Biochemist: The target is a YopX family protein from Bacillus: MNTAYRVWDGEQMHYWDDKGISLEIKGIEWVLWRDDGDGGRVKIAESHEEDTALMWGAGVKDKNRKEIYVADIAGGERYNYRWFNVLIKFGEYEQDASGGEYSGSECIGFYAEAIDPEERDEFGCRVIQEYERQESLLEFTGVEVIGNAYQNPEMLGGAAE

The starting nanobody is: QVQLQESGGGLVQAGGSLRLSCTTSGFTSIIGAISWFRQAPGEEREFVGAIELLQGILDYADSVKGRFTISRDNAKNTFYLQMNSLKTEDTAVYYCAKSNKLSLSRSPESAKYWGQGTQVTVSS

A model of the two together, with the target as the first chain:
Amino acid sequence: MNTAYRVWDGEQMHYWDDKGISLEIKGIEWVLWRDDGDGGRVKIAESHEEDTALMWGAGVKDKNRKEIYVADIAGGERYNYRWFNVLIKFGEYEQDASGGEYSGSECIGFYAEAIDPEERDEFGCRVIQEYERQESLLEFTGVEVIGNAYQNPEMLGGAAE
Amino acid sequence: QVQLQESGGGLVQAGGSLRLSCTTSGFTSIIGAISWFRQAPGEEREFVGAIELLQGILDYADSVKGRFTISRDNAKNTFYLQMNSLKTEDTAVYYCAKSNKLSLSRSPESAKYWGQGTQVTVSS
Repeated sequence: MNTAYRVWDGEQMHYWDDKGISLEIKGIEWVLWRDDGDGGRVKIAESHEEDTALMWGAGVKDKNRKEIYVADIAGGERYNYRWFNVLIKFGEYEQDASGGEYSGSECIGFYAEAIDPEERDEFGCRVIQEYERQESLLEFTGVEVIGNAYQNPEMLGGAAE
Repeated sequence: QVQLQESGGGLVQAGGSLRLSCTTSGFTSIIGAISWFRQAPGEEREFVGAIELLQGILDYADSVKGRFTISRDNAKNTFYLQMNSLKTEDTAVYYCAKSNKLSLSRSPESAKYWGQGTQVTVSS
């Protein structure tokens, strides 16, 4: 299993496989370094700075073979051919596979959350079902990364306020 | 309209535990953080801890690390602050707050929405 990462430094996104990049982690604290070419290193970003973020890869790739990370904005198609934009998150989520049994299955992991849960199609019908508001990435047949929350905050609409 | 409401405060002896709840409504933002702050009489608001909404990243002030735990229940739109091993220094009004910023911040100025606060009193 290959778990990738990336870091937003407030202006640019840095990926784990960029040349000379290394990540130092102590608990929730982290520092991103880049080699300076003389045996030393330059600090690129750190956890205590405002507007920085460390994001983990989900361990899966989209339909264009791009690694999917937390905070990615993606277009997703379910097995029923519904397509809507989602934000990739990590944490606890509830997936109702039981059809209304006592609380759905509580899951921990990477999941997709609908960006516009009230979206309607050209006929005024809701695009997103209630159980599609949060669900596993495996529920999508064609995921395509189209941006991320840091480089494309405008794609979040009201959520970015 | 986003609203935050704290509950669960009260009087407890030193060494005891309390769990605070922050119930959210009108909450449509899928980014940002839920933070807990506290304010003792005559003091400025002090950061206690936060949970970042995208990855669930937790941050705690040094003074509460290991004693306080933040968790969430998405089905109830509620965030919890579990406070264990309470000290008299923990006596304060506790607030939950919501930031819409993409990064965690310990600054009260980063928060856009605030609850009304709940009193926690720790007796010796």

Structural biologist: All structures and outcomes here are computed, not measured in experiments.

Biochemist: The first trial swaps the nanobody's Ile30 to Leu and Leu54 to Ile. What happens?

Structural biologist: Predicted affinity rises sharply, making this the running best. The starting design has no reliable placement. Now Leu30 in CDR1 nestles against the target's Leu87, Glu113, Ile115 and Ala159. Ile54 in CDR2 meets target Ala71 and Leu87 and forms a backbone hydrogen bond with Phe90. Both plausibly suit this largely nonpolar surface, though neither can take sole credit.

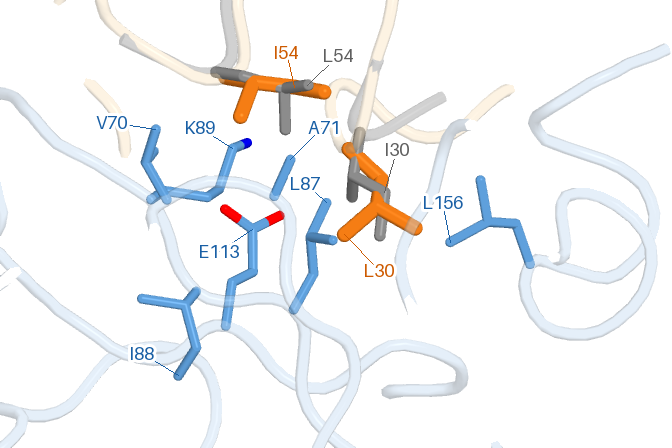
Ile30 to Leu and Leu54 to Ile near target Ala71, Leu87 and Glu113, with old side chains gray, new ones orange and target residues blue. In every panel, a dashed line is a polar contact in that particular model; only those that persist from model to model count as bonds in the text.

Biochemist: What about Gln55 to Leu with Lys112 to Arg?

Structural biologist: Predicted affinity falls steeply, so neither is kept. In the running best, Gln55 in CDR2 and Lys112 in CDR3 hydrogen-bond to the target backbone at Leu54 and Glu161, respectively. Leucine's side chain cannot do that, which may matter, but the variant cannot be placed reliably.

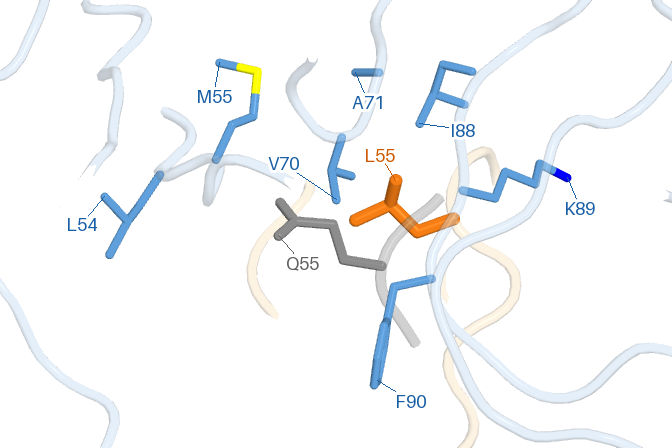
Gln55 to Leu beside target Leu54, Met55 and Val70.

Biochemist: And Leu30 to Pro with Leu58 to Thr?

Structural biologist: That ranks far lower, with no dependable binding mode. Leu58 in CDR2 only grazes target Ile28, whereas Leu30 supplies packing and a backbone hydrogen bond to target Lys89. Proline's rigid ring could disturb both.

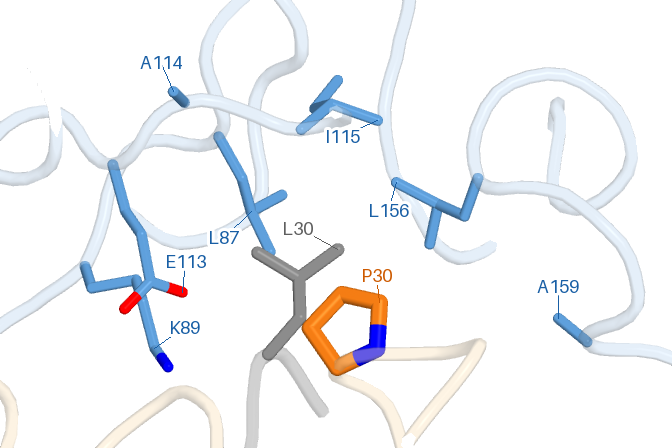
Leu30 to Pro among target Leu87, Lys89 and Ile115.

Biochemist: How do Ile31 to Val and Ser103 to Thr fare?

Structural biologist: The modelled interface improves, and both join the running best. Val31 in CDR1 keeps target Ala159 and Ala160 but gives up Leu156. In CDR3, the hydrogen bond from position 103 moves from the target's Asp51 backbone to Glu50's, while binder Asn100 and Leu102 gain contact with target Ala160. The loops may settle more snugly together.

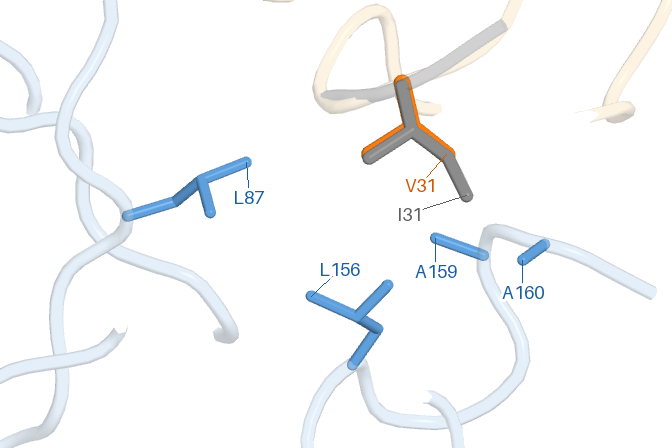
Ile31 to Val near target Leu156, Ala159 and Ala160.

Biochemist: What comes of Ile54 to Tyr and Thr103 to His?

Structural biologist: Predicted affinity decreases greatly, and both are dropped. Ile54 sits against target Ala71 and Leu87, and Thr103 against target Asp51. Bulky rings may not fit there, but no trustworthy placement emerges to confirm it.

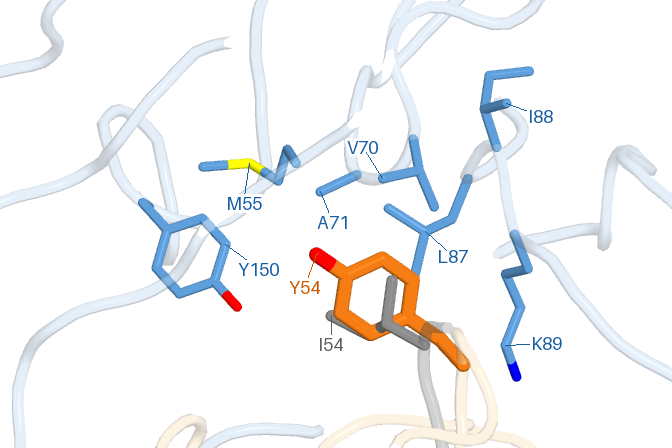
Ile54 to Tyr, laid onto the earlier design's pose, near target Ala71 and Leu87.

Biochemist: And Ser29 to Leu with Gly56 to Ser?

Structural biologist: Predicted affinity increases, giving a new running best. Position 29 in CDR1 keeps its backbone bond to target Lys89. In CDR2, where glycine only brushes target Phe90, Ser56 hydrogen-bonds to that residue's backbone. Binder Gln55 and Thr103 also gain packing against target Met55 and Thr52, respectively. The new bond is a plausible contributor, though the swaps are not separated.

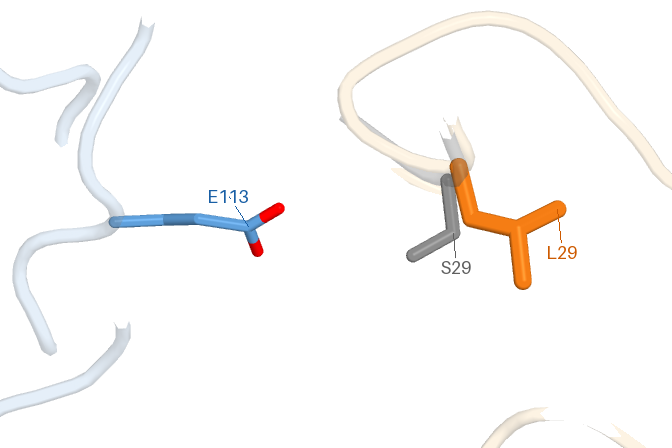
Ser29 to Leu beside target Glu113.

Biochemist: What do Leu30 to Val and Leu53 to Ala do?

Structural biologist: The modelled interface deteriorates severely, so both leucines stay. Each position retains its backbone bond to target Lys89, but Val30 packs only against target Ala159, losing Leu87, Glu113 and Ile115. Valine seems too short to span the patch, although trimming position 53 in CDR2 may also cost something.

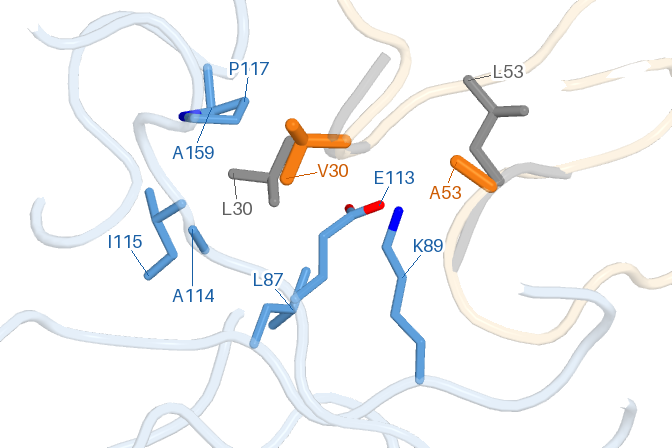
Leu30 to Val and Leu53 to Ala near target Leu87, Lys89 and Ala159.

Biochemist: How about Ile54 to Leu with Lys112 to Asp?

Structural biologist: The pair is computed to be unfavorable and is set aside. Position 54 keeps the same partners. Asp112, however, loses lysine's hydrogen bond and puts a negative charge beside target Glu161, suggesting repulsion. Binder Lys101 also loses its salt bridge to target Glu50.

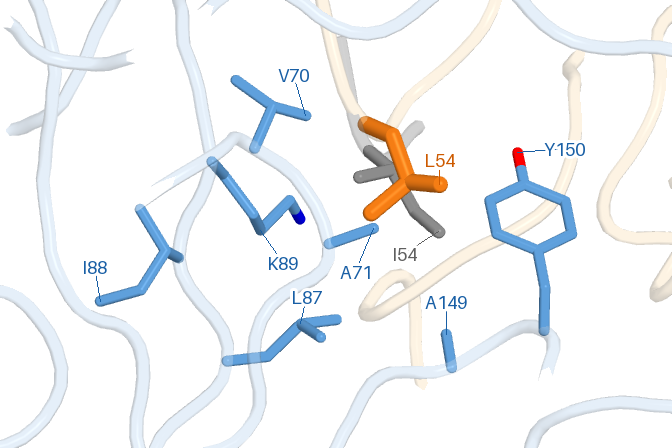
Ile54 to Leu beside target Ala71 and Leu87.

Biochemist: And Leu30 to Phe with Leu102 to Asn?

Structural biologist: This ranks lower than the running best. Phe30 makes backbone bonds to target Lys89 and Glu113 but lacks leucine's packing. In CDR3, Leu102 lies against target Ala149, Tyr150, Leu156 and Ala160, whereas polar Asn102 retains only Tyr150. Lost nonpolar contact at either site could be responsible.

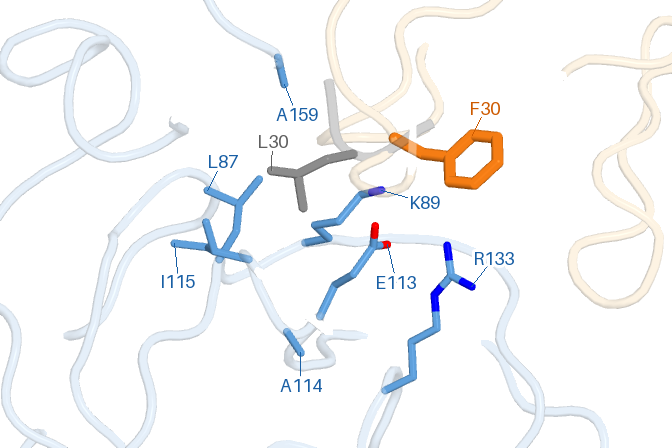
Leu30 to Phe among target Leu87, Lys89 and Glu113.

Biochemist: What happens with Thr28 to Ser and Leu104 to Ile?

Structural biologist: Predicted affinity is about unchanged, and the running best stands. Without threonine's methyl group, position 28 in CDR1 only skims target Ala159. Position 104 in CDR3 goes from no lasting contact to a faint one with target Glu50. Both appear peripheral.

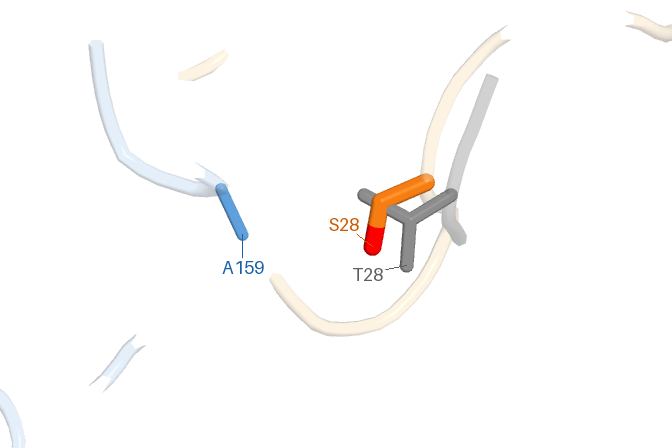
Thr28 to Ser beside target Ala159.

Biochemist: And Leu29 to Asn with Gln55 to Met?

Structural biologist: The design ranks about level, so neither is adopted. Position 29 still bonds to target Lys89 through its backbone, seemingly regardless of side chain. The new methionine loses glutamine's hydrogen bond but still rests against the target's Met55 and Val70. That bond therefore looks dispensable, and is unlikely by itself to explain the earlier drop involving leucine here.

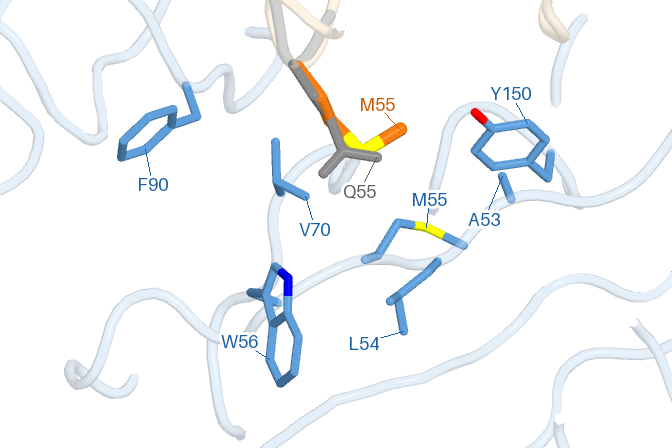
Gln55 to Met near target Leu54, Met55 and Val70.

Biochemist: What of Ile54 to Val and Asn100 to Thr?

Structural biologist: Predicted affinity falls, and both are discarded. The shorter Val54 keeps target Ala71 but misses Leu87. Thr100 in CDR3 touches target Glu161, without asparagine's hydrogen bond to that backbone or its contact with Ala160. Either loss might account for the result.

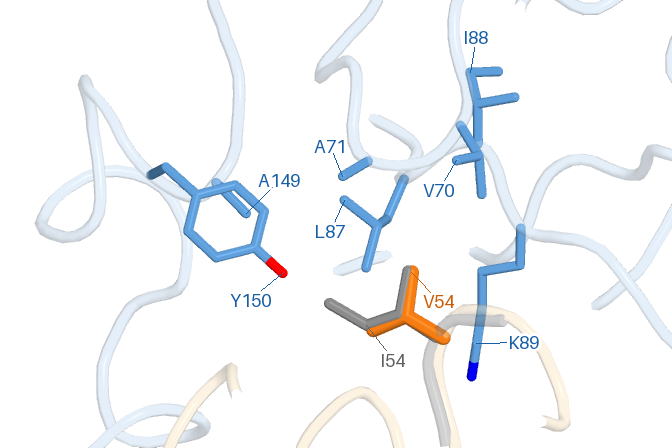
Ile54 to Val near target Ala71 and Leu87.

Biochemist: How does Lys101 to Arg with Leu104 to Ile compare?

Structural biologist: Predicted affinity holds roughly steady, leaving the running best in place. Lys101 in CDR3 forms salt bridges with target Glu50 and Asp51. Arginine keeps the Asp51 bridge, which may be enough. Position 104 makes no persistent contact either way.

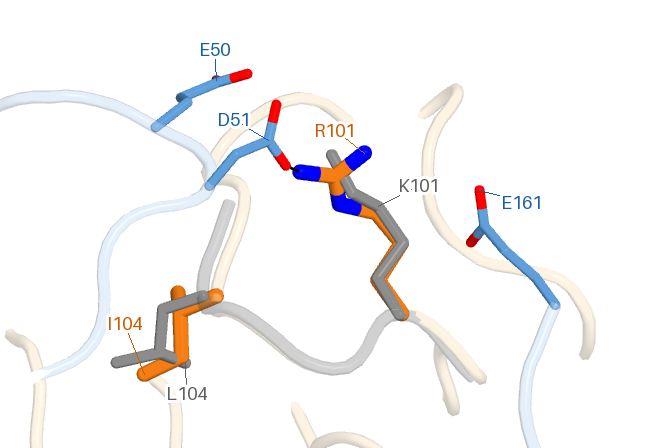
Lys101 to Arg and Leu104 to Ile with target Glu50, Asp51 and Glu161.

Biochemist: And Leu30 to Pro with Ser56 to Gly?

Structural biologist: That is computed to be strongly unfavorable and is not kept. The swaps remove leucine's packing side chain and the serine that bonds to target Phe90. As in the other proline variant, the nanobody's placement becomes uncertain, perhaps because CDR1 is distorted.

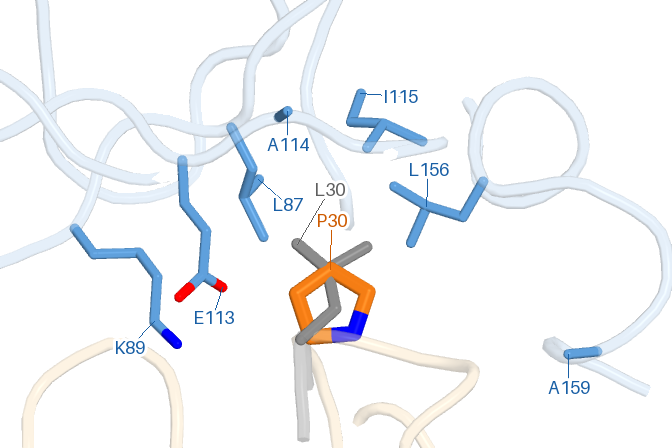
Leu30 to Pro near target Leu87, Glu113 and Ala159.

Biochemist: What about Leu30 to Lys and Lys101 to His?

Structural biologist: Predicted affinity decreases sharply, so neither carries forward. Lys30 keeps the backbone bond but none of leucine's packing, and binder Thr28 and Val31 come away from target Ala159. Histidine, usually uncharged, loses the salt bridges to target Glu50 and Asp51. The pair seems to add charge at a greasy patch while removing it from an acidic one.

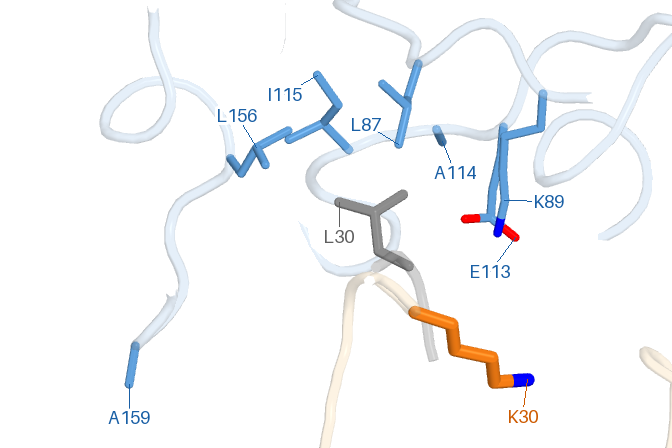
Leu30 to Lys among target Leu87, Lys89 and Ala159.

Biochemist: And Leu30 to Ile with Leu58 to Thr?

Structural biologist: The modelled interface deteriorates, and the running best stays. Ile30 still meets target Leu87, Glu113 and Ile115, but trades packing against Ala159 for Lys89. Position 58 has no stable contact before or after. Isoleucine's branch near the backbone may fit less well, though the contacts don't settle the cause.

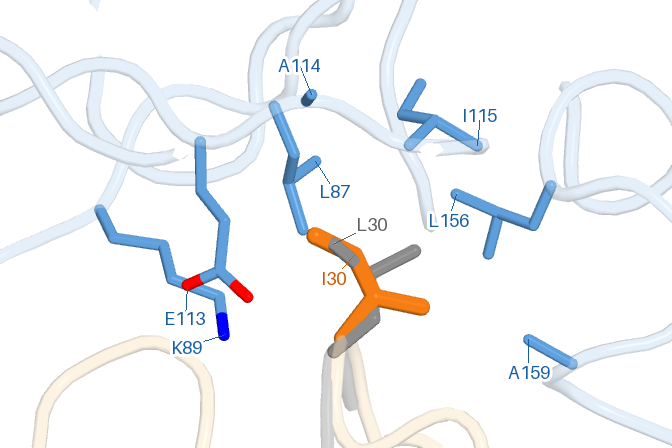
Leu30 to Ile beside target Lys89, Ile115 and Ala159.

Biochemist: Which design is best overall?

Structural biologist: The one carrying Ser29 to Leu, Ile30 to Leu, Ile31 to Val, Leu54 to Ile, Gly56 to Ser and Ser103 to Thr. It ranks far higher than the start, with a confidently modelled interface. Its sequence is: QVQLQESGGGLVQAGGSLRLSCTTSGFTLLVGAISWFRQAPGEEREFVGAIELIQSILDYADSVKGRFTISRDNAKNTFYLQMNSLKTEDTAVYYCAKSNKLTLSRSPESAKYWGQGTQVTVSS

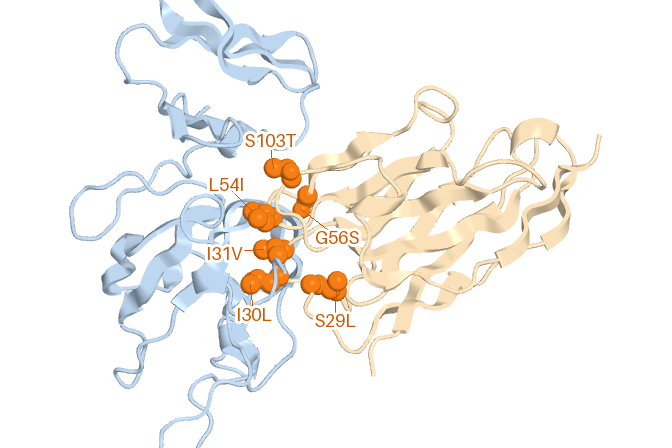
The whole complex, with the target pale blue, the nanobody pale orange and side chains that differ from the start as orange spheres.

Biochemist: So what does this target want from a binder?

Structural biologist: The predictions favor well-fitted aliphatic side chains on all three loops: Leu30 against target Leu87, Glu113, Ile115 and Ala159; Ile54 against target Ala71 and Leu87; and Leu102 against target Ala149, Tyr150, Leu156 and Ala160. Around these, they favor lysine or arginine at 101 facing the target's acidic Glu50 and Asp51, and hydrogen bonds to the target backbone from binder Ser56, Asn100, Thr103 and Lys112. Binder positions 28, 29 and 104 appear tolerant, and 55 accepts glutamine or methionine.

Because swaps come in pairs, individual preferences remain inferences. Still, the predictions argue against replacing the binder's Leu30, even with isoleucine, shrinking or enlarging Ile54, making 102 polar, or placing an acid at 112 beside target Glu161.